The target is ferrous iron transport protein A from the TACK group.

Target sequence: MNNSDENKKRVSLTELRAGESGTVVAIIPSHGRGRGCGHARRIMEMGITPGTRITVIGSAPFHGPIEVLVRGSRIVVGRGIAERIIVEVYRSNGKDD

Starting nanobody, numbered sequentially along the chain: QVQLVESGGGLVQAGGSLRLSCAASGFTIRNSYLYWYRQAPGKEREWVAAINNDGSRTRYADSVKGRFTISRDNAKNTVYLQMNSLKPEDTAVYYCNVIHPSPTGIYEKYWGQGTQVTVSA

Co-folded model of the target and the binder:
């Protein structure tokens, strides 16, 4: 099998730095209060769906909310929501520094 | 309807002081992240000061550290910026920025209209 994919990493949106982009690959379900659609449905209603490109514009100081660009729109998501958004990015495998 | 209204700007001599206020309506600033930004003519808007959602920690841009103090008064629904030892390079429009939690876990970002601060030499 070709190992060209070894530089692809799946990380939560919270692990992206300002200016980094990734492709959404999964949204981790929440079983919080309310109906079973929870935060995952709301995330998808914002246009954050698997296959979607998402770019971190920045985060507010003190581990504050994260502003992202998605489908040409800027939205601000809390870190609890952002942790549930899994993106695929290209990065080294951590072999180097 | 959400509004942020800045006040307290004006013309002041270098070395002087001003206190900016940002009064919020249509929501409570409790649990919000509160920020001051400024923009000089022809420049990008830059961050100046922050106070976190429970008020326990503050941070400042290096250029204003030791001279400016951000604070909040949840009872008056107002955030403040005390600006001391003002310099001509502090001349800018100052904007209040609030990042407010919603029930959905999405944060709403609100901006005020800005208040002009002019520091003469």
């Amino acid at each position: 099998m070709n190992n060209s994919d070894e530089n692809k990493k799946r990380v939560s949106l919270t692990e992206l730095r300002a200016g980094e982009s990734g492709t959404v690959v999964a949204i981790i379900p929440s079983h919080g209060r309310g109906r079973g659609c929870g935060h995952a449905r709301r995330i998808m209603e914002m246009g954050i769906t698997p296959g979607t490109r998402i770019t971190v514009i920045g985060s507010a100081p003190f581990h504050g909310p994260i502003e992202v660009l998605v489908r040409g729109s800027r939205i601000v998501v809390g870190r609890g929501i952002a942790e549930r958004i899994i993106v695929e990015v290209y990065r080294s495998n951590g072999k180097d520094d | 309807q959400v509004q942020l209204v800045e006040s307290g700007g004006g013309l002041v001599q270098a070395g002087g002081s001003l206190r900016l206020s940002c009064a919020a309506s249509g929501f409570t600033i409790r649990n919000s992240y509160l920020y001051w930004y400024r923009q000089a003519p022809g420049k990008e808007r830059e961050w100046v000061a922050a106070i976190n959602n429970d008020g326990s920690r503050t941070r400042y841009a290096d250029s204003v550290k030791g001279r400016f103090t951000i604070s909040r008064d949840n009872a008056k629904n107002t955030v403040y910026l005390q600006m001391n030892s003002l310099k001509p390079e502090d001349t800018a429009v100052y904007y209040c920025n609030v990042i407010h939690p919603s029930p959905t876990g999405i944060y709403e970002k609100y901006w005020g209209q800005g208040t002009q601060v002019t520091v003469s030499a």

Every structure and effect described here comes from a computational prediction, not a measurement.

## Variant 1: I99V

In the binder's CDR3, I99 rests against target P65. Computed against the starting design, our first baseline, I99V is flat for binding. Valine still reaches P65, so the extra carbon of isoleucine seems to add little. The baseline keeps I99.

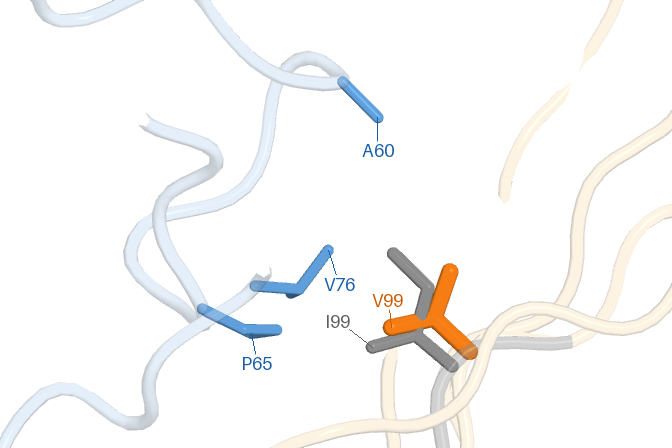
I99V near target A60, P65 and V76, with the old side chain gray, the new one orange and target residues blue. Dashes in these pictures mark polar contacts in a single prediction; some don't hold up in repeat predictions, and the text doesn't count them.

## Variant 2: R59N

Binder R59, in CDR2, lies against F62 in a target loop. The prediction is that R59N strengthens binding. Asparagine touches the same ring, so the contacts do not explain the gain. R59N enters the baseline.

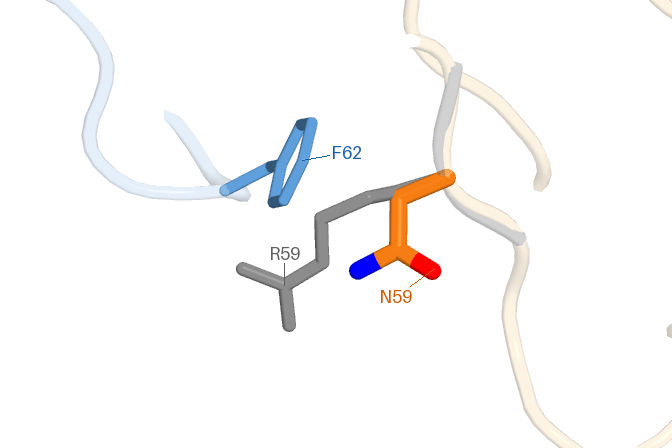
R59N beside target F62, with the old binder superimposed on the new pose.

## Variant 3: R57G

A second CDR2 arginine, R57, also contacts target F62. Checked in silico, R57G looks like an upgrade. Glycine only grazes the ring, so the benefit may come from shedding bulk or freeing the loop's backbone. R57G is carried forward.

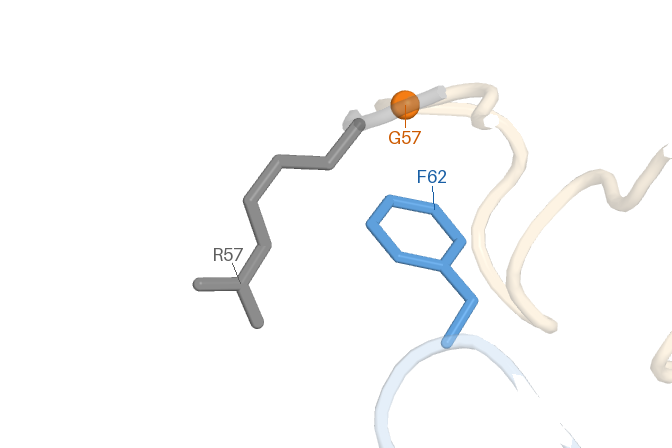
R57G beside target F62.

## Variant 4: Y107S

Binder Y107, in CDR3, covers target P65, V76, V77 and G78, and forms a backbone hydrogen bond with V76. The Y107S variant is expected to bind far more weakly than the baseline. Serine retains only a contact with V76, and the hydrogen bond disappears. The ring probably both buries nonpolar surface and holds the backbone against the target strand. Y107 stays.

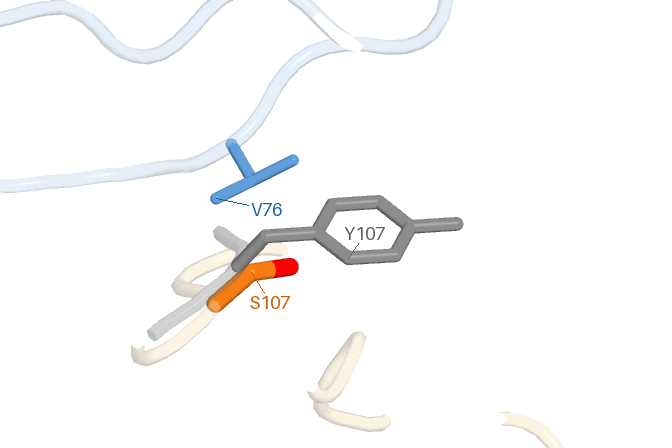
Y107S beside target V76, with the old binder superimposed on the new pose.

## Variant 5: G57Q

Binder G57 makes only glancing contact with target F62. With G57Q installed, the binder is predicted to be far inferior. Glutamine restores contact with F62, yet that does not help, which suggests that the loop favors glycine's small size or flexibility. G57 is retained.

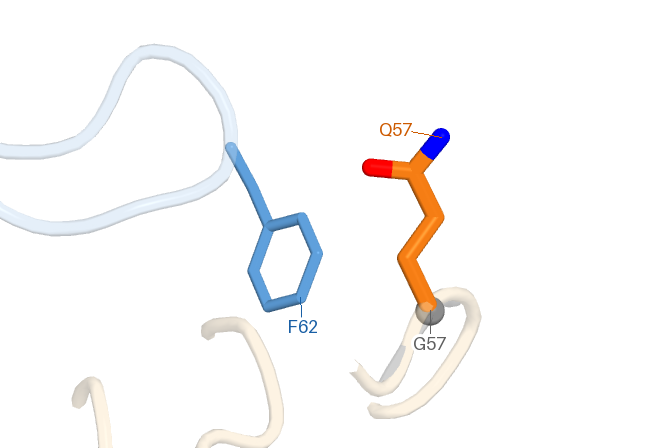
G57Q beside target F62, with the old binder superimposed on the new pose.

## Variant 6: A50Q/I99D/K109Q

In the baseline, binder A50 in CDR2 touches target F62, and I99 touches P65. Binder K109, in CDR3, forms a salt bridge with target E67 and leans on V76. The computed effect of A50Q/I99D/K109Q is strongly negative for binding. The variant cannot be placed reliably on the target. Crowding F62, putting a charge against P65 and removing the salt bridge could each contribute, but their effects cannot be separated. None is kept.

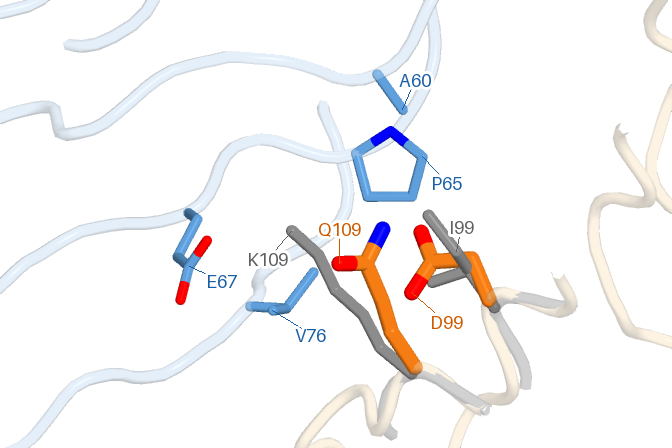
K109Q and I99D near target A60, P65, E67 and V76, with the variant superimposed on the earlier pose.

## Variant 7: Y33N

Binder Y33, in CDR1, lies over target G64 and P65. Modelling suggests that Y33N greatly weakens binding. Asparagine loses G64 and only brushes P65. Glycine and proline offer a compact surface that a flat ring probably covers better than a short amide can. Y33 stays.

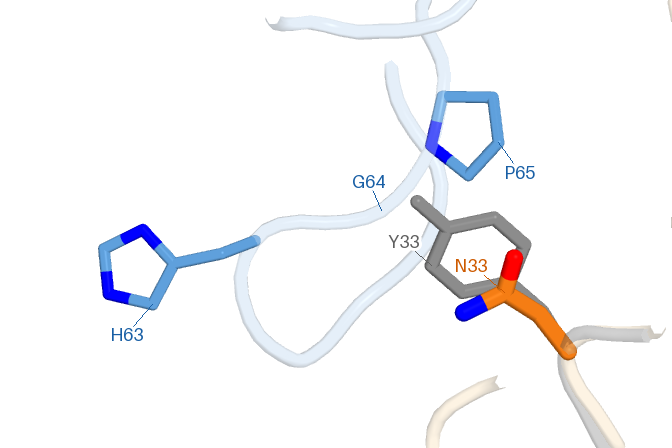
Y33N near target H63, G64 and P65.

## Variant 8: Y33W/T58Y/I106T

Binder Y33 covers target G64 and P65, T58 in CDR2 skims F62, and I106 in CDR3 meets M46 and I75. In silico, Y33W/T58Y/I106T looks like a major downgrade. W33 keeps both contacts, Y58 still only skims F62, and T106 holds M46 but loses I75. Reduced hydrophobic packing at 106 is one possible cause, though no substitution is isolated. The baseline stands.

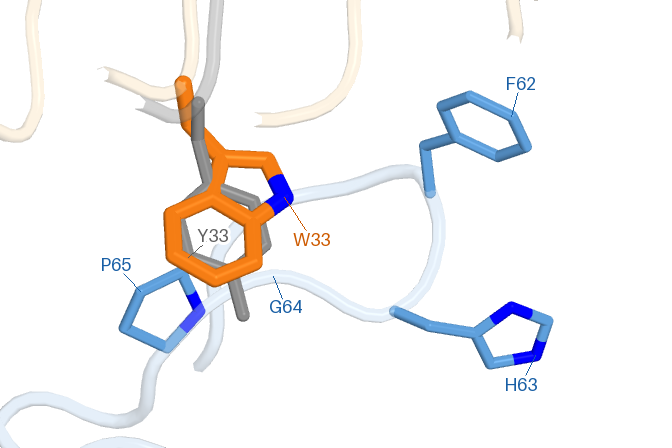
Y33W near target F62, H63, G64 and P65.

## Variant 9: Y33W/G57R/Y107W

Here the binder changes at Y33, over target G64 and P65; at G57, on the edge of F62; and at Y107, along P65 and V76 to G78. The Y33W/G57R/Y107W variant is expected to bind more weakly than the baseline.

W33 adds target F62 and H63, R57 regains F62, and W107 preserves the tyrosine's contacts and hydrogen bond. Elsewhere, binder N52 loses F62 and K109 loses V76. Larger side chains may displace their neighbors, but G57R also reverses an earlier gain, so the tryptophans need not be responsible. All three are dropped.

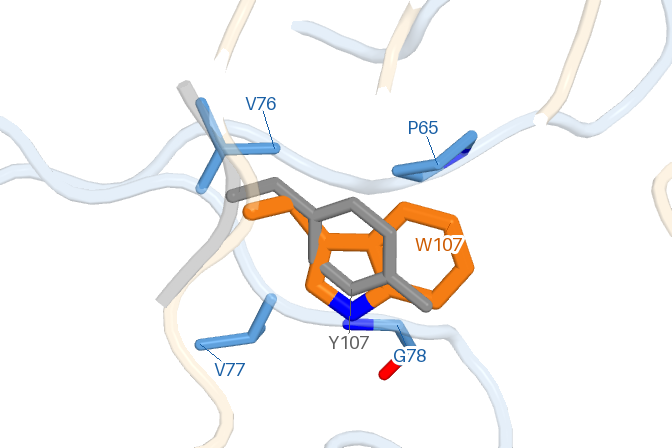
Y107W near target P65, V76, V77 and G78.

## Variant 10: G57I

Binder G57 again starts at the fringe of target F62. With G57I installed, the modelled binder is much poorer. Isoleucine finds no lasting contact, while binder N52 loses F62 and framework Y37 loses target P61. Charged, polar and hydrophobic side chains have now all trailed glycine here, pointing to a constraint of space or backbone shape. G57 remains.

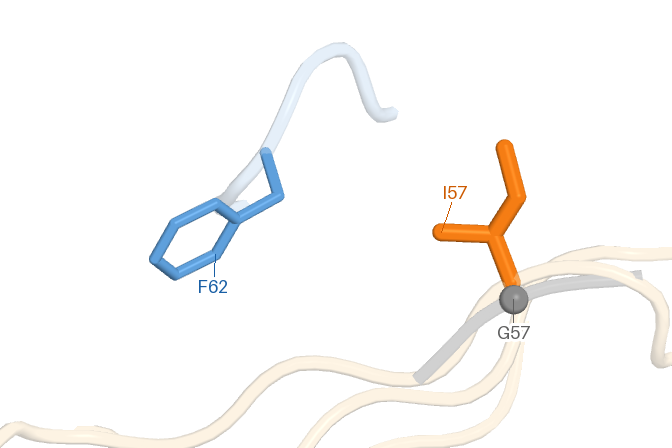
G57I beside target F62.

## Variant 11: G105P

Binder G105, in CDR3, lightly touches target R42, M46, V76 and I81. Computed against the baseline, G105P is positive for binding.

Proline nestles against the target's helical residues H39, I43 and I81, and makes a backbone hydrogen bond with G78. Binder S102 and P103 also gain backbone hydrogen bonds to target R42, with P103 lying against it. Proline likely supplies nonpolar surface while stiffening the loop in a shape that fits. G105P joins the baseline.

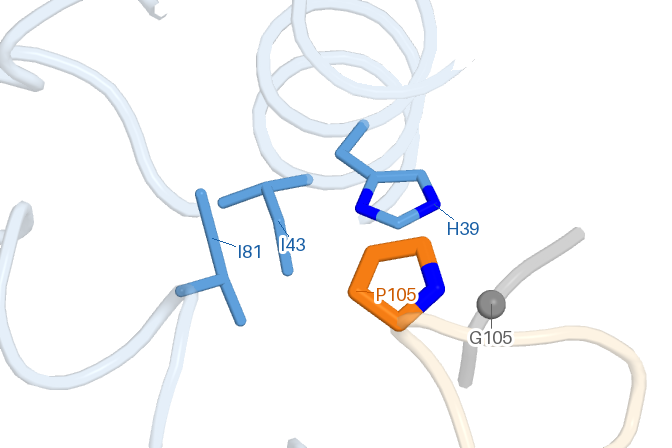
G105P near target H39, I43 and I81, with the old binder superimposed on the new pose.

## Variant 12: Y35I

Binder Y35 contacts target A60 and P61 and hydrogen-bonds to the P61 backbone. The prediction is that Y35I weakens binding. Isoleucine scarcely reaches P61 and has no hydroxyl for the bond, and binder Y37 loses P61 too. Hydrophobicity alone seems insufficient here, so Y35 stays.

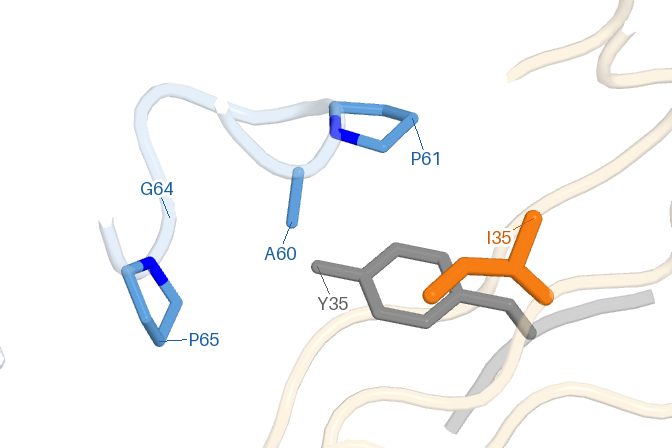
Y35I near target A60, P61, G64 and P65.

## Variant 13: Y33F/Y35R/G57S

Binder Y33 covers target G64 and P65, Y35 holds A60 and P61, and G57 grazes F62. Checked computationally, Y33F/Y35R/G57S looks like a severe downgrade. No dependable binding geometry emerges. A charge beside P61 or the loss of G57 could be responsible, and the conservative Y33F cannot be judged separately. The baseline is unchanged.

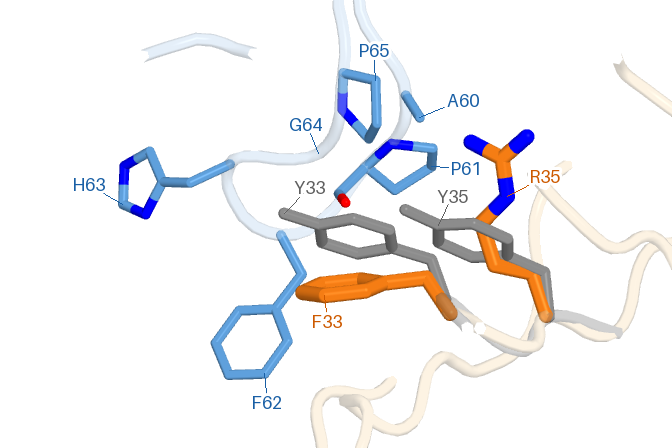
Y35R and Y33F near target A60 through P65, with the variant superimposed on the earlier pose.

## Variant 14: N59R

Binder N59 sits against target F62, and N59R restores the original residue. This variant is expected to bind on par with the baseline. Arginine makes the same contact. Asparagine's earlier advantage thus seems to depend on the rest of the design, which has since gained G57 and P105. N59 is kept.

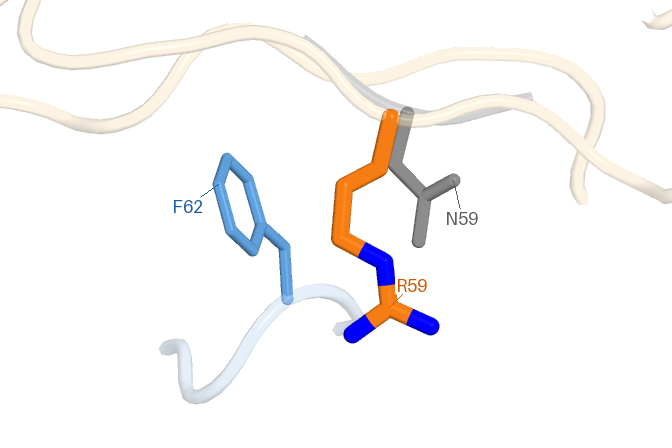
N59R beside target F62.

## Variant 15: I106L

Binder I106 now lies against target R42 and M46. With I106L installed, the binder is predicted to be equivalent. Leucine keeps M46 but not R42, and binder S102 loses its hydrogen bond to R42. Those contacts appear individually dispensable, and either aliphatic shape seems to suit the methionine. I106 stays.

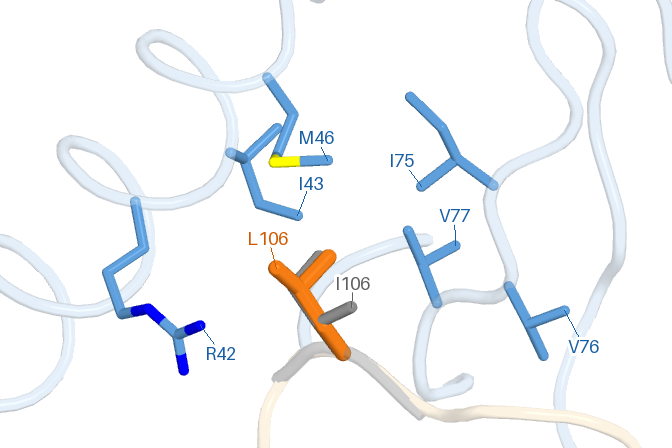
I106L near target R42, I43, M46, I75, V76 and V77.

## Variant 16: Y33W/H100N/P105G

Binder Y33 covers target G64 and P65, while H100 in CDR3 has no consistent partner. Binder P105 meets target H39, I43 and I81 and hydrogen-bonds with G78. The computed effect of Y33W/H100N/P105G is strongly negative for binding.

W33 touches only P65, N100 remains unengaged, and G105 makes only faint contacts. Binder S102 and P103 lose their hold on target R42. This largely undoes the changes seen with G105P, making the loss of proline a likely contributor, though the other substitutions may add to it. None is adopted.

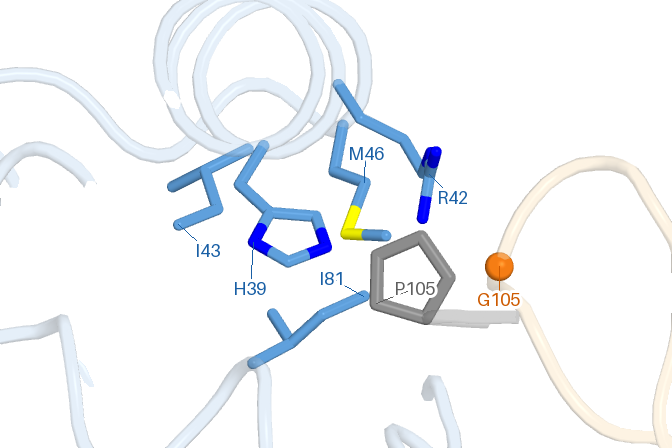
P105G near target H39, R42, I43, M46 and I81.

## Variant 17: N52S/N59R/I99F

In CDR2, binder N52 and N59 both touch target F62, while I99 touches P65 alone. Modelling suggests that N52S/N59R/I99F strengthens binding.

S52 and R59 keep F62, and F99 spans target A60, P65 and V76, although binder Y107 loses V77. The phenyl ring plausibly fills a nonpolar space between the target strands. N59R was neutral alone, but the contributions of I99F and N52S are not separated. All three enter the baseline.

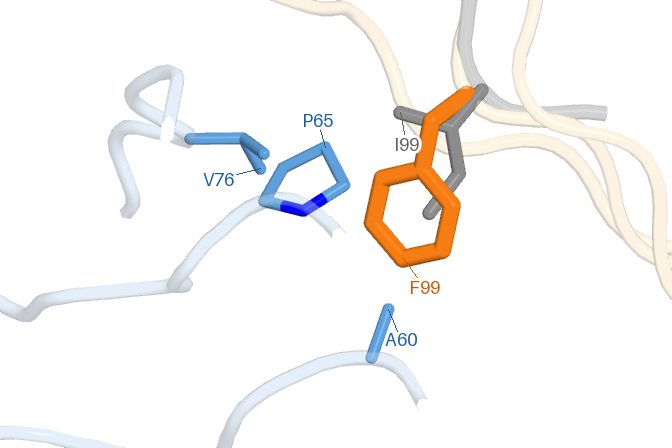
I99F near target A60, P65 and V76.

## Variant 18: Y35P/S52N/F99Y

Binder Y35 contacts target A60 and P61 and bonds to the P61 backbone, S52 touches F62, and F99 spans A60, P65 and V76. The Y35P/S52N/F99Y variant is expected to bind more weakly than the baseline. N52 and Y99 preserve their predecessors' contacts, whereas P35 keeps P61 but loses A60 and the hydrogen bond. That echoes Y35I, though the other substitutions may share responsibility. The baseline is retained.

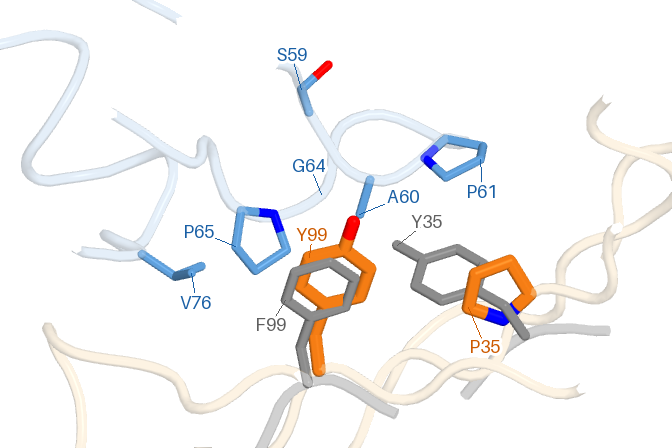
F99Y and Y35P near target S59, A60, P61, G64, P65 and V76.

## What the target favors

The best design is variant 17, which differs from the start by N52S/R57G/I99F/G105P. It has a confidently modelled interface and is predicted to bind far better than the starting nanobody.

Final sequence: QVQLVESGGGLVQAGGSLRLSCAASGFTIRNSYLYWYRQAPGKEREWVAAISNDGSGTRYADSVKGRFTISRDNAKNTVYLQMNSLKPEDTAVYYCNVFHPSPTPIYEKYWGQGTQVTVSA

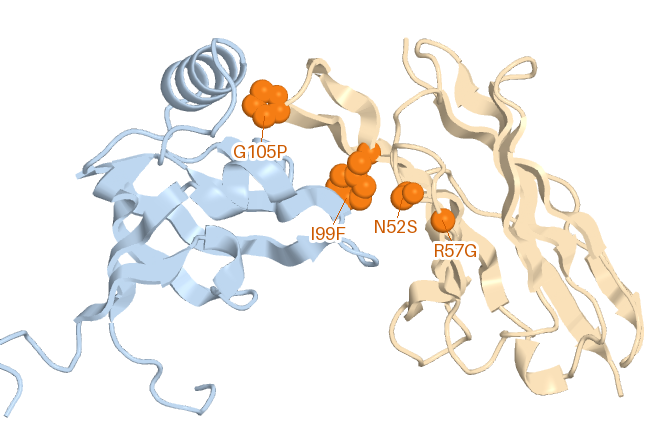
The final complex, with the target pale blue, the binder pale orange and side chains that differ from the start as orange spheres.

The predictions favor aromatic cover for the target's A60 to P65 segment and the neighboring V76 strand. Binder Y33 covers G64 and P65, Y35 combines packing with a hydrogen bond to P61, and Y107 pairs its backbone with V76. Smaller replacements at each of these positions fare worse. Position 99 accepts valine or isoleucine, and phenylalanine reaches more of the target in the best design.

Against the target's helices, the predictions favor proline at binder position 105, with isoleucine or leucine at 106 beside M46. Binder K109 supplies a salt bridge to target E67, although it also lies near the like-charged R74 and is never tested alone.

Around target F62, they favor glycine at binder position 57, while 59 accepts asparagine or arginine once G57 and P105 are present. The changes to avoid are adding a side chain at 57, removing the rings at 33, 35 or 107, and returning 105 to glycine. Charges facing target P61 or P65 also warrant caution, though they appear only alongside other substitutions.